# Side chains at the interface between a nanobody and an SCP2 domain

The target was an SCP2 domain-containing protein from Bacillariaceae, a family of diatoms, and the sequence used may represent just one domain. The site spanned a helical face around V9 and H13, a strand running from D39 to D46, and neighboring loops and strands.

Target sequence: MGPSAEDIVTAMHRAIKETPSLRSRFNAVVEFCLFDGSDVTKGKIDISKNKKGTSGKADLIASCDLSLFHKLLNKKITPQQAFMQGKLKIKGNMGLAMKLTLVLNATRKALQNENKVQRSKL

Starting nanobody: QVQLQESGGGLVQAGGSLRLSCTTSGFTSNTYGMSWFRQAPGEEREFVGEIYIDDGETRYADSVKGRFTISRDNAKNTFYLQMNSLKTEDTAVYYCARLFMIRGGDTSLFIFHPWGQGTQVTVSS

Predicted structure:
Amino acid sequence: MGPSAEDIVTAMHRAIKETPSLRSRFNAVVEFCLFDGSDVTKGKIDISKNKKGTSGKADLIASCDLSLFHKLLNKKITPQQAFMQGKLKIKGNMGLAMKLTLVLNATRKALQNENKVQRSKL
Amino acid sequence: QVQLQESGGGLVQAGGSLRLSCTTSGFTSNTYGMSWFRQAPGEEREFVGEIYIDDGETRYADSVKGRFTISRDNAKNTFYLQMNSLKTEDTAVYYCARLFMIRGGDTSLFIFHPWGQGTQVTVSS
């Protein structure tokens, strides 16, 4: 059982602070739309280096099942493989789609850091 | 456990008007607002507009600005989307969604969850 859609999007948001290079390397506003059956969660996150905000259109919209996103986070499938298999839907700047691994790696690190803090309190 | 339900969809001729309703079971203290989205077949859910809980301010997508108006009733548990001067390209399933915001660092995270089940609007020429 992996993190919820809200946990994932919240971790992505934390990743901006915890991985300082993320803004310059990814440099975009992104939306993630995660499906857990009929339950939909959409998160909109400004990862641009100029801090454009979230009021306009996202540069990239990525949509998939929550179970697929867990596989992306656990490195069981790459974003490229998921896209080619039709499991990850991408709209917007396709060049940015090649950089989704940057966001995934930073999110994975943010989730791991949360686990370390929880263990240190034991 | 916020629950949302849209109603008021239907068939309307171009140039006509329609009012959608979104009824909520209530909001949590971290609720920032209520947003309307729409989805045409094969497309992603597109932002239409939103209203903020604290001050009642609204904002709208450029494609609907001046034609659509969001309001809230006196009991504050029903939100409306008044759609005027409807066009065939407004045909879509319309959703309301709770908007909550998490502040952190130098940016904010916007989350849209939960969503209603949607109501179909069809604009004929």

Residues are numbered sequentially along each chain, without an antibody numbering scheme. All structures and binding outcomes here were computed, and none was measured experimentally.

In the starting model, the binder's CDR3 loop lay along the target strand, with F110 and F112 making backbone hydrogen bonds to target K44 and K42. Binder framework residues F37, E43, E44 and W115 extended the interface. Each mutant was made from the running best and compared with it.

## 1. H113L

The CDR3 substitution H113L was predicted to weaken binding greatly. The histidine had hydrogen-bonded to target D39 and rested against target T41, whereas the leucine mutant could not be placed reliably. Leucine has no polar side-chain atoms, so losing that hydrogen bond is a plausible cause.

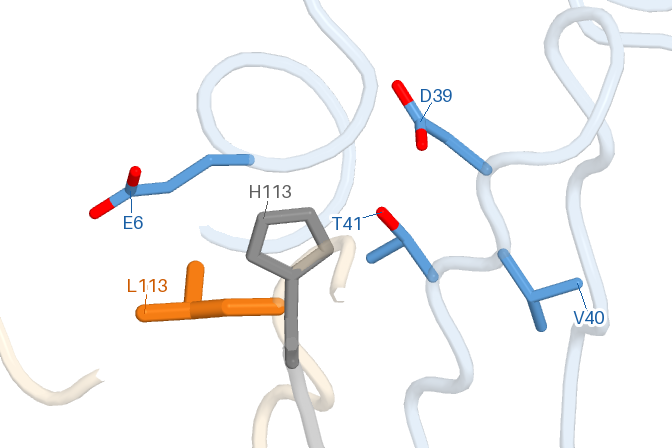
H113L near target E6, D39, V40 and T41, with the old side chain in gray, the new one in orange and target residues in blue. Each close-up shows one of several predicted models, with close polar atoms joined by dashes; the text follows the consensus of the predictions, so the two can differ.

## 2. L109W/H113D

Predicted binding fell sharply with L109W/H113D, both in CDR3. L109 had nestled among target V9, H13 and I45, and the mutant had no dependable binding geometry. Tryptophan may have crowded that patch, and aspartate may have repelled target D39, but this pair could not separate the two effects.

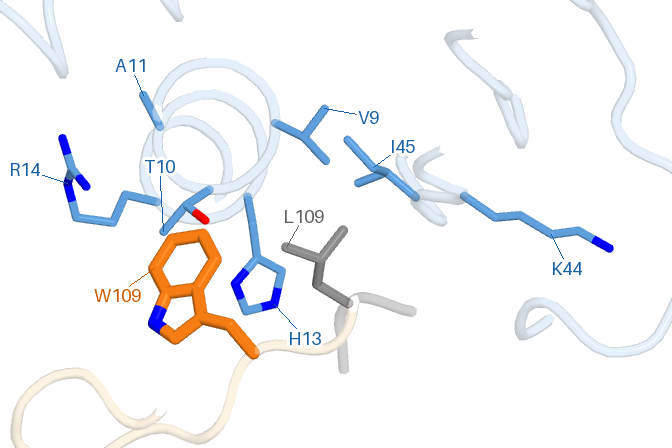
L109W, overlaid on the earlier design's pose, near target V9, H13 and I45.

## 3. D106G

D106G, in CDR3, was predicted to strengthen binding and became the running best. The aspartate had formed salt bridges with target R23 and K51, while glycine only grazed K51. Nearby, the backbone of binder G104 gained a hydrogen bond to target H13. Glycine's flexibility may have let the loop settle better, and exposed salt bridges often contribute little because their charges interact just as readily with water.

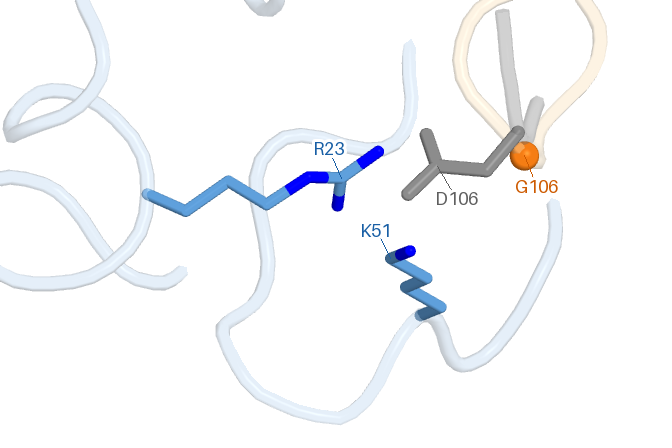
D106G beside target R23 and K51.

## 4. R103S

Adding R103S in CDR3 strengthened predicted binding, and it was carried forward with D106G. Both arginine and serine only brushed target H13. Binder T107 gained a hydrogen bond to target H13 and contacts with target R23 and I47. Meanwhile, binder E43 lost its salt bridge to target K91, and binder R59 and G104 lost hydrogen bonds to target S55 and H13.

This mixed exchange offered no clear explanation. Removing a bulky positive side chain may have suited a site already rich in lysine and arginine.

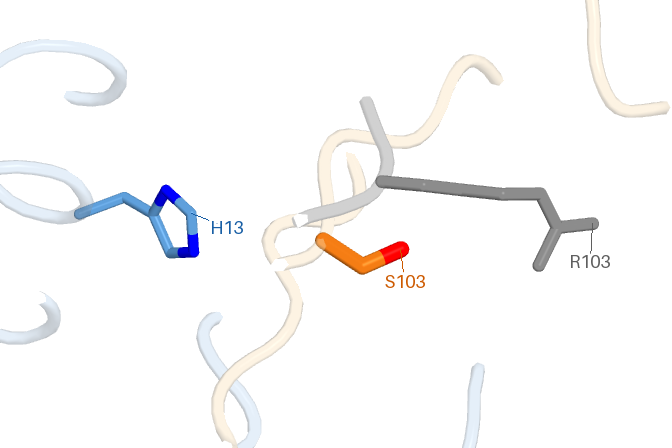
R103S next to target H13.

## 5. I53F

The CDR2 substitution I53F left predicted binding essentially unchanged and was not kept. Neither side chain made lasting contact with the target, so the aromatic ring probably had nothing to engage.

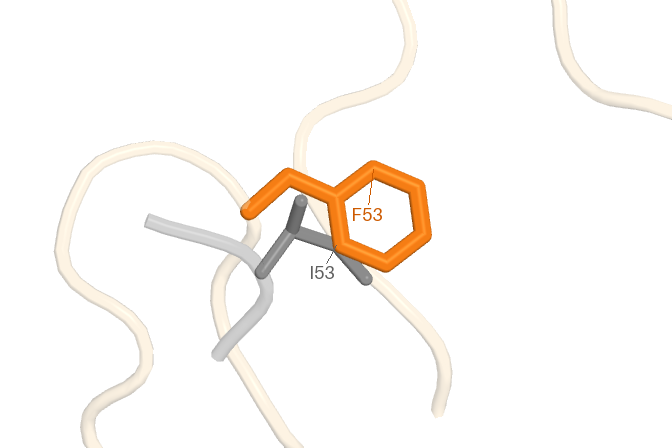
I53F, with no target residue close enough to be drawn.

## 6. S108D/H113D

S108D/H113D, in CDR3, was predicted to weaken binding severely. S108 had shared a backbone hydrogen bond with target D46, and H113 had bonded to target D39. The mutant found no convincing position on the target. Each substitution put a negative charge near a target aspartate, so repulsion at either place could have contributed.

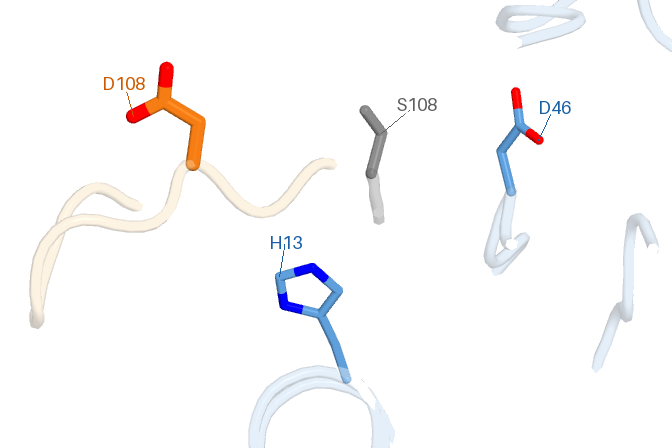
S108D, superimposed on the earlier design's pose, near target H13 and D46.

## 7. R59Q/L109W

With R59Q/L109W, modelled binding was far weaker. In CDR2, R59 had lightly touched target T54 and S55, and glutamine made no persistent contact. L109 had lain against target V9, T10, H13 and G43, while tryptophan reached target V9, M12, H13, I16 and I45.

Binder T107 also lost its hydrogen bond to target H13, and binder F110 lost contact with target G53. The large ring may have fitted only by displacing its neighbors, although R59Q could have shared the blame.

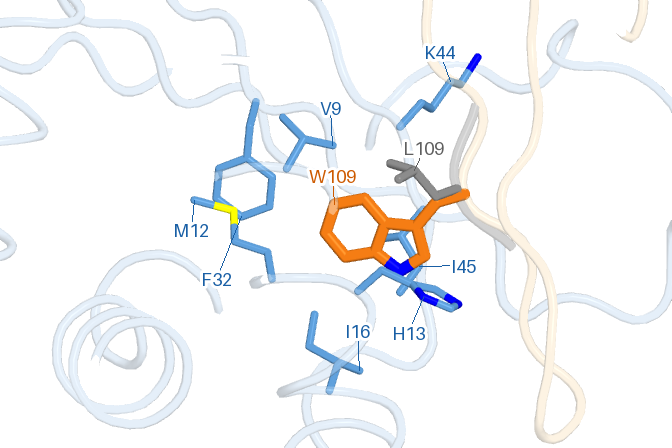
L109W among target V9, M12, H13, I16 and I45.

## 8. S103R/G105L

The CDR3 pair S103R/G105L was predicted to weaken binding. The restored arginine, like serine, only skimmed target H13. G105 had been at the edge of target K17 and R23, and leucine settled against target H13, R14 and K17.

Binder T107 lost the contacts it had gained with R103S, while hydrogen bonds involving backbone atoms returned at binder R59, G104 and T107. Reversing a favorable substitution may have accounted for the decline, leaving the leucine's own effect unknown.

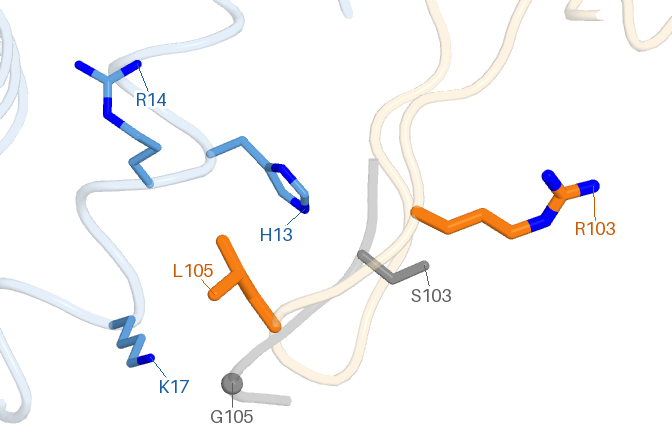
S103R and G105L near target H13, R14 and K17.

## 9. I102V

Shortening a CDR3 side chain with I102V weakened predicted binding. Isoleucine had leaned on target H13, which valine hardly reached. Binder L109 gained contact with target I45, but this apparently did not compensate for the looser fit against the helix.

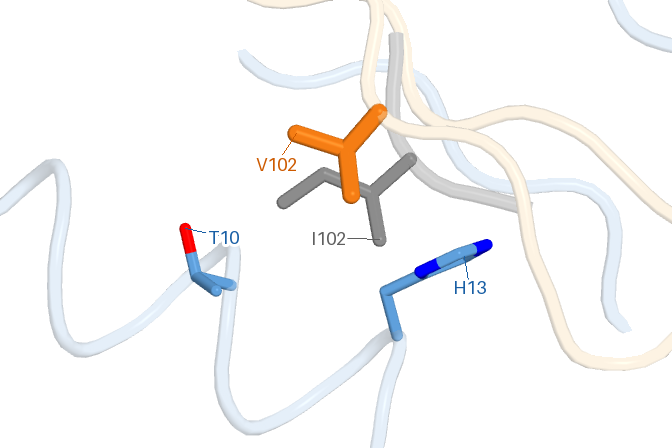
I102V beside target T10 and H13.

## 10. D54E/F100Q

D54E/F100Q was predicted to strengthen binding, and both substitutions joined R103S and D106G in the running best. Position 54, in CDR2, had no stable target contact before or after. In CDR3, F100 no longer held its starting contact with target E6, and glutamine approached that residue only lightly.

Binder R59 gained a hydrogen bond to the backbone of target S55, and the backbones of binder G104 and T107 bonded to target H13. T107 gave up its earlier hydrogen bond to H13 and its contacts with target R23 and I47, suggesting that these were dispensable. A polar amide may suit the surroundings of a glutamate better than a phenyl ring does, but neither substitution was tested alone.

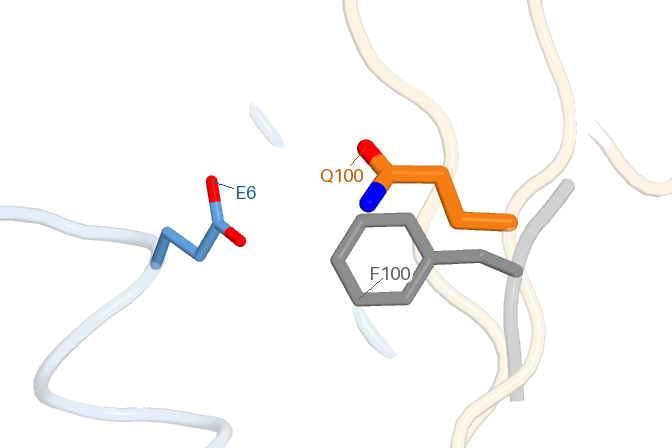
F100Q near target E6.

## 11. L109I/F112S

A large loss of predicted binding followed L109I/F112S in CDR3. L109 had contacted target V9 and H13, and F112 had both lain against target K42 and paired with its backbone. No reliable complex emerged for the mutant. Serine cannot cover lysine's hydrocarbon stem as phenylalanine can, and isoleucine branches closer to the backbone than leucine, so either could have spoiled the fit.

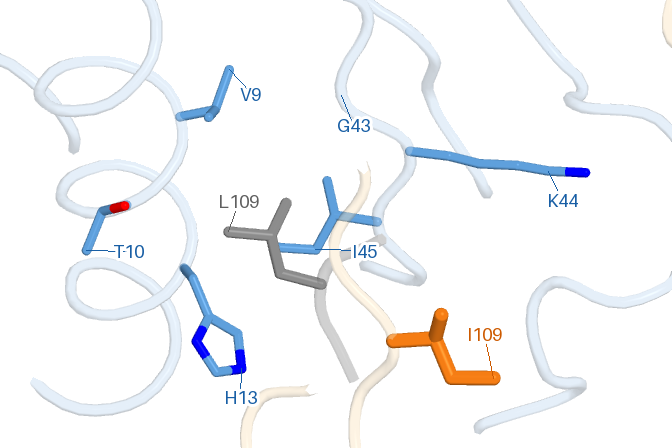
L109I, laid over the earlier design's pose, near target V9, H13 and I45.

## 12. L109W

On its own, L109W was predicted to weaken binding drastically. Leucine had fitted against target V9 and H13, but with tryptophan the binder's placement became uncertain. This isolated a substitution previously seen only in pairs, and suggested that the space between helix and strand accommodated a large ring poorly.

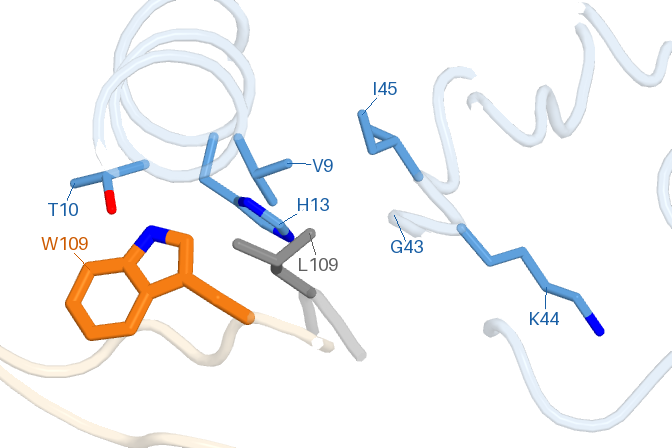
L109W near target V9, T10, H13, G43, K44 and I45.

## 13. I102H/H113Y

The CDR3 mutant I102H/H113Y had much weaker predicted binding. In the running best, I102 made only glancing contact with target T10 and H13, while H113 engaged target D39 and T41. The mutant gave no trustworthy arrangement to inspect. Tyrosine can donate a hydrogen bond, but its longer reach may have misaligned it with D39, and a cost from I102H could not be excluded.

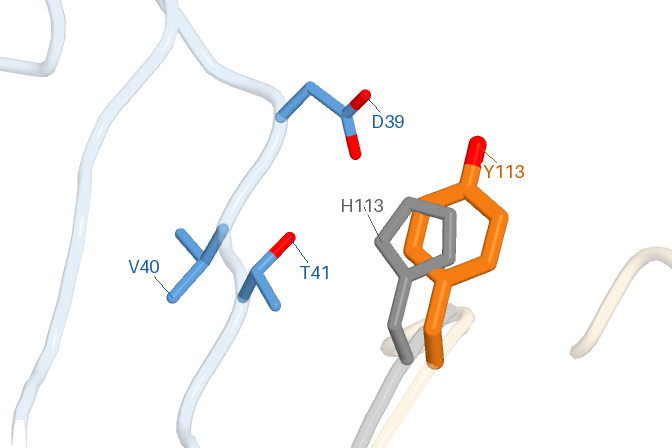
H113Y, overlaid on the earlier design's pose, beside target D39, V40 and T41.

## 14. R59F/G106R

R59F/G106R, spanning CDR2 and CDR3, was predicted to weaken binding greatly. R59 had rested on target S55 and hydrogen-bonded to its backbone, while G106 lay just within reach of target R23 and K51. The mutant's position was poorly defined. Phenylalanine's side chain cannot supply that bond, and arginine at 106 would face two positive residues, so both were plausible liabilities.

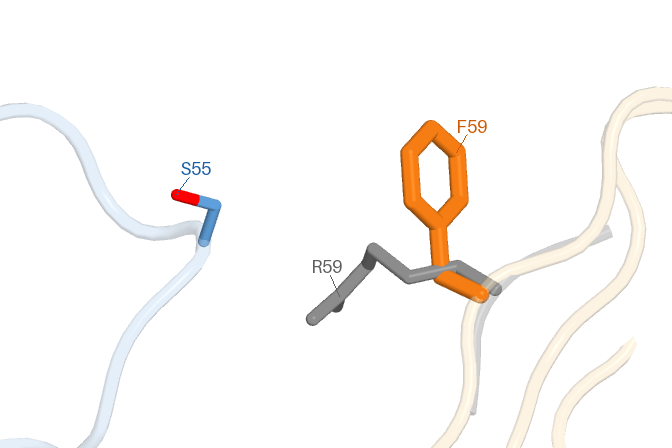
R59F, superimposed on the earlier design's pose, next to target S55.

## 15. G104I

Computed binding weakened with G104I in CDR3. Glycine's backbone hydrogen bond to target H13 gave way to packing against the same residue. Binder T107 gained packing against target H13 and a hydrogen bond to target R23, and binder L109 reached target I45. These gains did not explain the result, but a branched side chain may have strained a loop shape that glycine adopted easily.

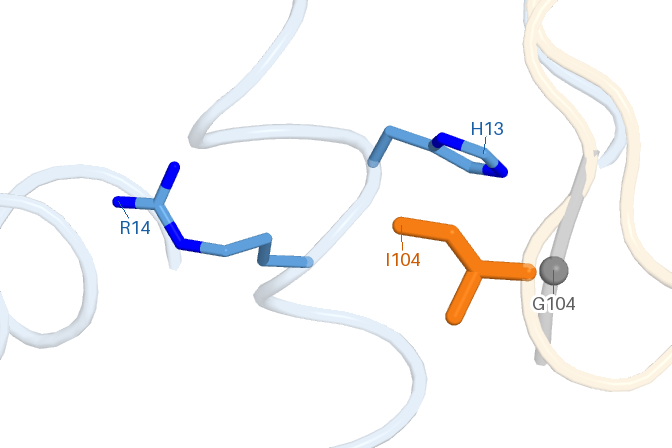
G104I beside target H13 and R14.

## 16. H113D

H113D alone was predicted to weaken binding severely. Histidine had engaged target D39 and T41, and the aspartate mutant could not be positioned with confidence. A carboxylate would probably repel D39 and would not normally donate a hydrogen bond to it. This substitution may therefore have been enough to explain the two earlier pairs that contained it.

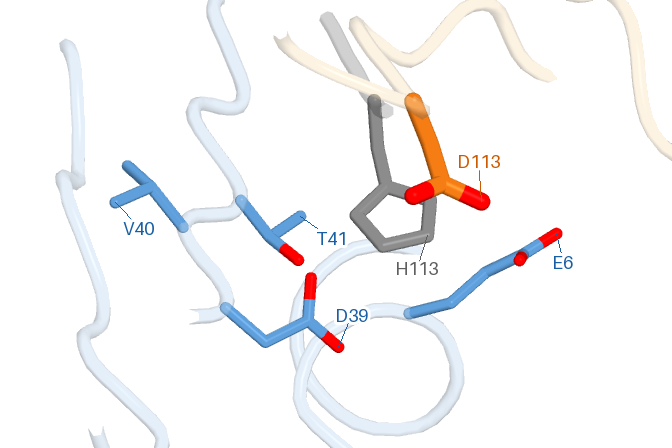
H113D near target E6, D39, V40 and T41.

## 17. G106Y/F110W

Predicted binding dropped steeply with G106Y/F110W in CDR3. Where glycine had only brushed target R23 and K51, tyrosine made a backbone hydrogen bond to R23. Tryptophan kept phenylalanine's backbone pairing with target K44 and its contact with target T54, and also reached target S55.

However, binder R59 stopped packing against S55, and binder E44 and G104 lost their hydrogen bonds to target S63 and H13. Added bulk at either position may have shifted the wider interface.

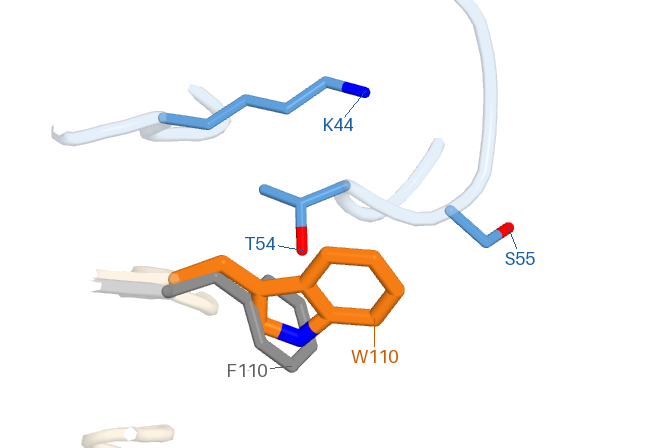
F110W beside target K44, T54 and S55.

## What this target wants from a binder

The best design overall was mutant 10, carrying D54E/F100Q/R103S/D106G. It was predicted to bind far more strongly than the starting nanobody, and its interface was modelled with confidence.

Final nanobody: QVQLQESGGGLVQAGGSLRLSCTTSGFTSNTYGMSWFRQAPGEEREFVGEIYIEDGETRYADSVKGRFTISRDNAKNTFYLQMNSLKTEDTAVYYCARLQMISGGGTSLFIFHPWGQGTQVTVSS

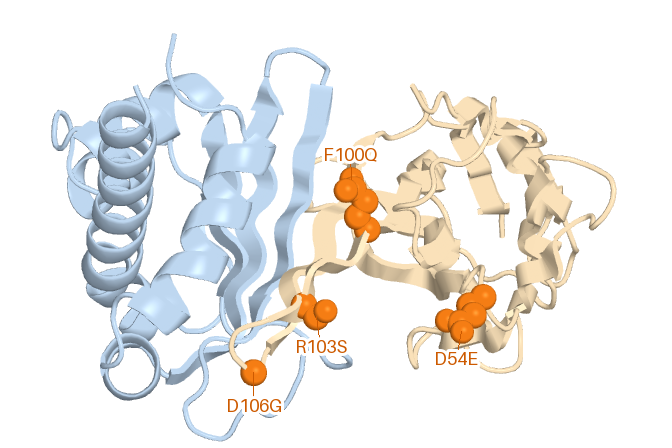
The whole final complex, with the target in pale blue, the binder in pale orange and side chains that differ from the start as orange spheres.

The predictions favored a CDR3 paired with the target strand through the backbones of F110 and F112. Around it, binder F37, R45 and W115 covered target V40 and K42, binder E43 and E44 engaged target K91 and S63, and binder R59 bonded to target S55. None of these positions was varied alone, so their individual importance remained uncertain.

The clearest side-chain preferences were for histidine at binder position 113, hydrogen-bonded to target D39, and a medium-sized hydrophobic leucine at 109, against target V9 and H13. Near the target helix, the predictions favored isoleucine over valine at binder position 102, serine over arginine at 103, and glycine at 104 and 106. Glutamine at 100 was supported only together with glutamate at 54.

The predictions argued against leucine or aspartate at 113, tryptophan at 109 and added bulk in the glycine-rich part of CDR3, even when the larger side chains made new contacts.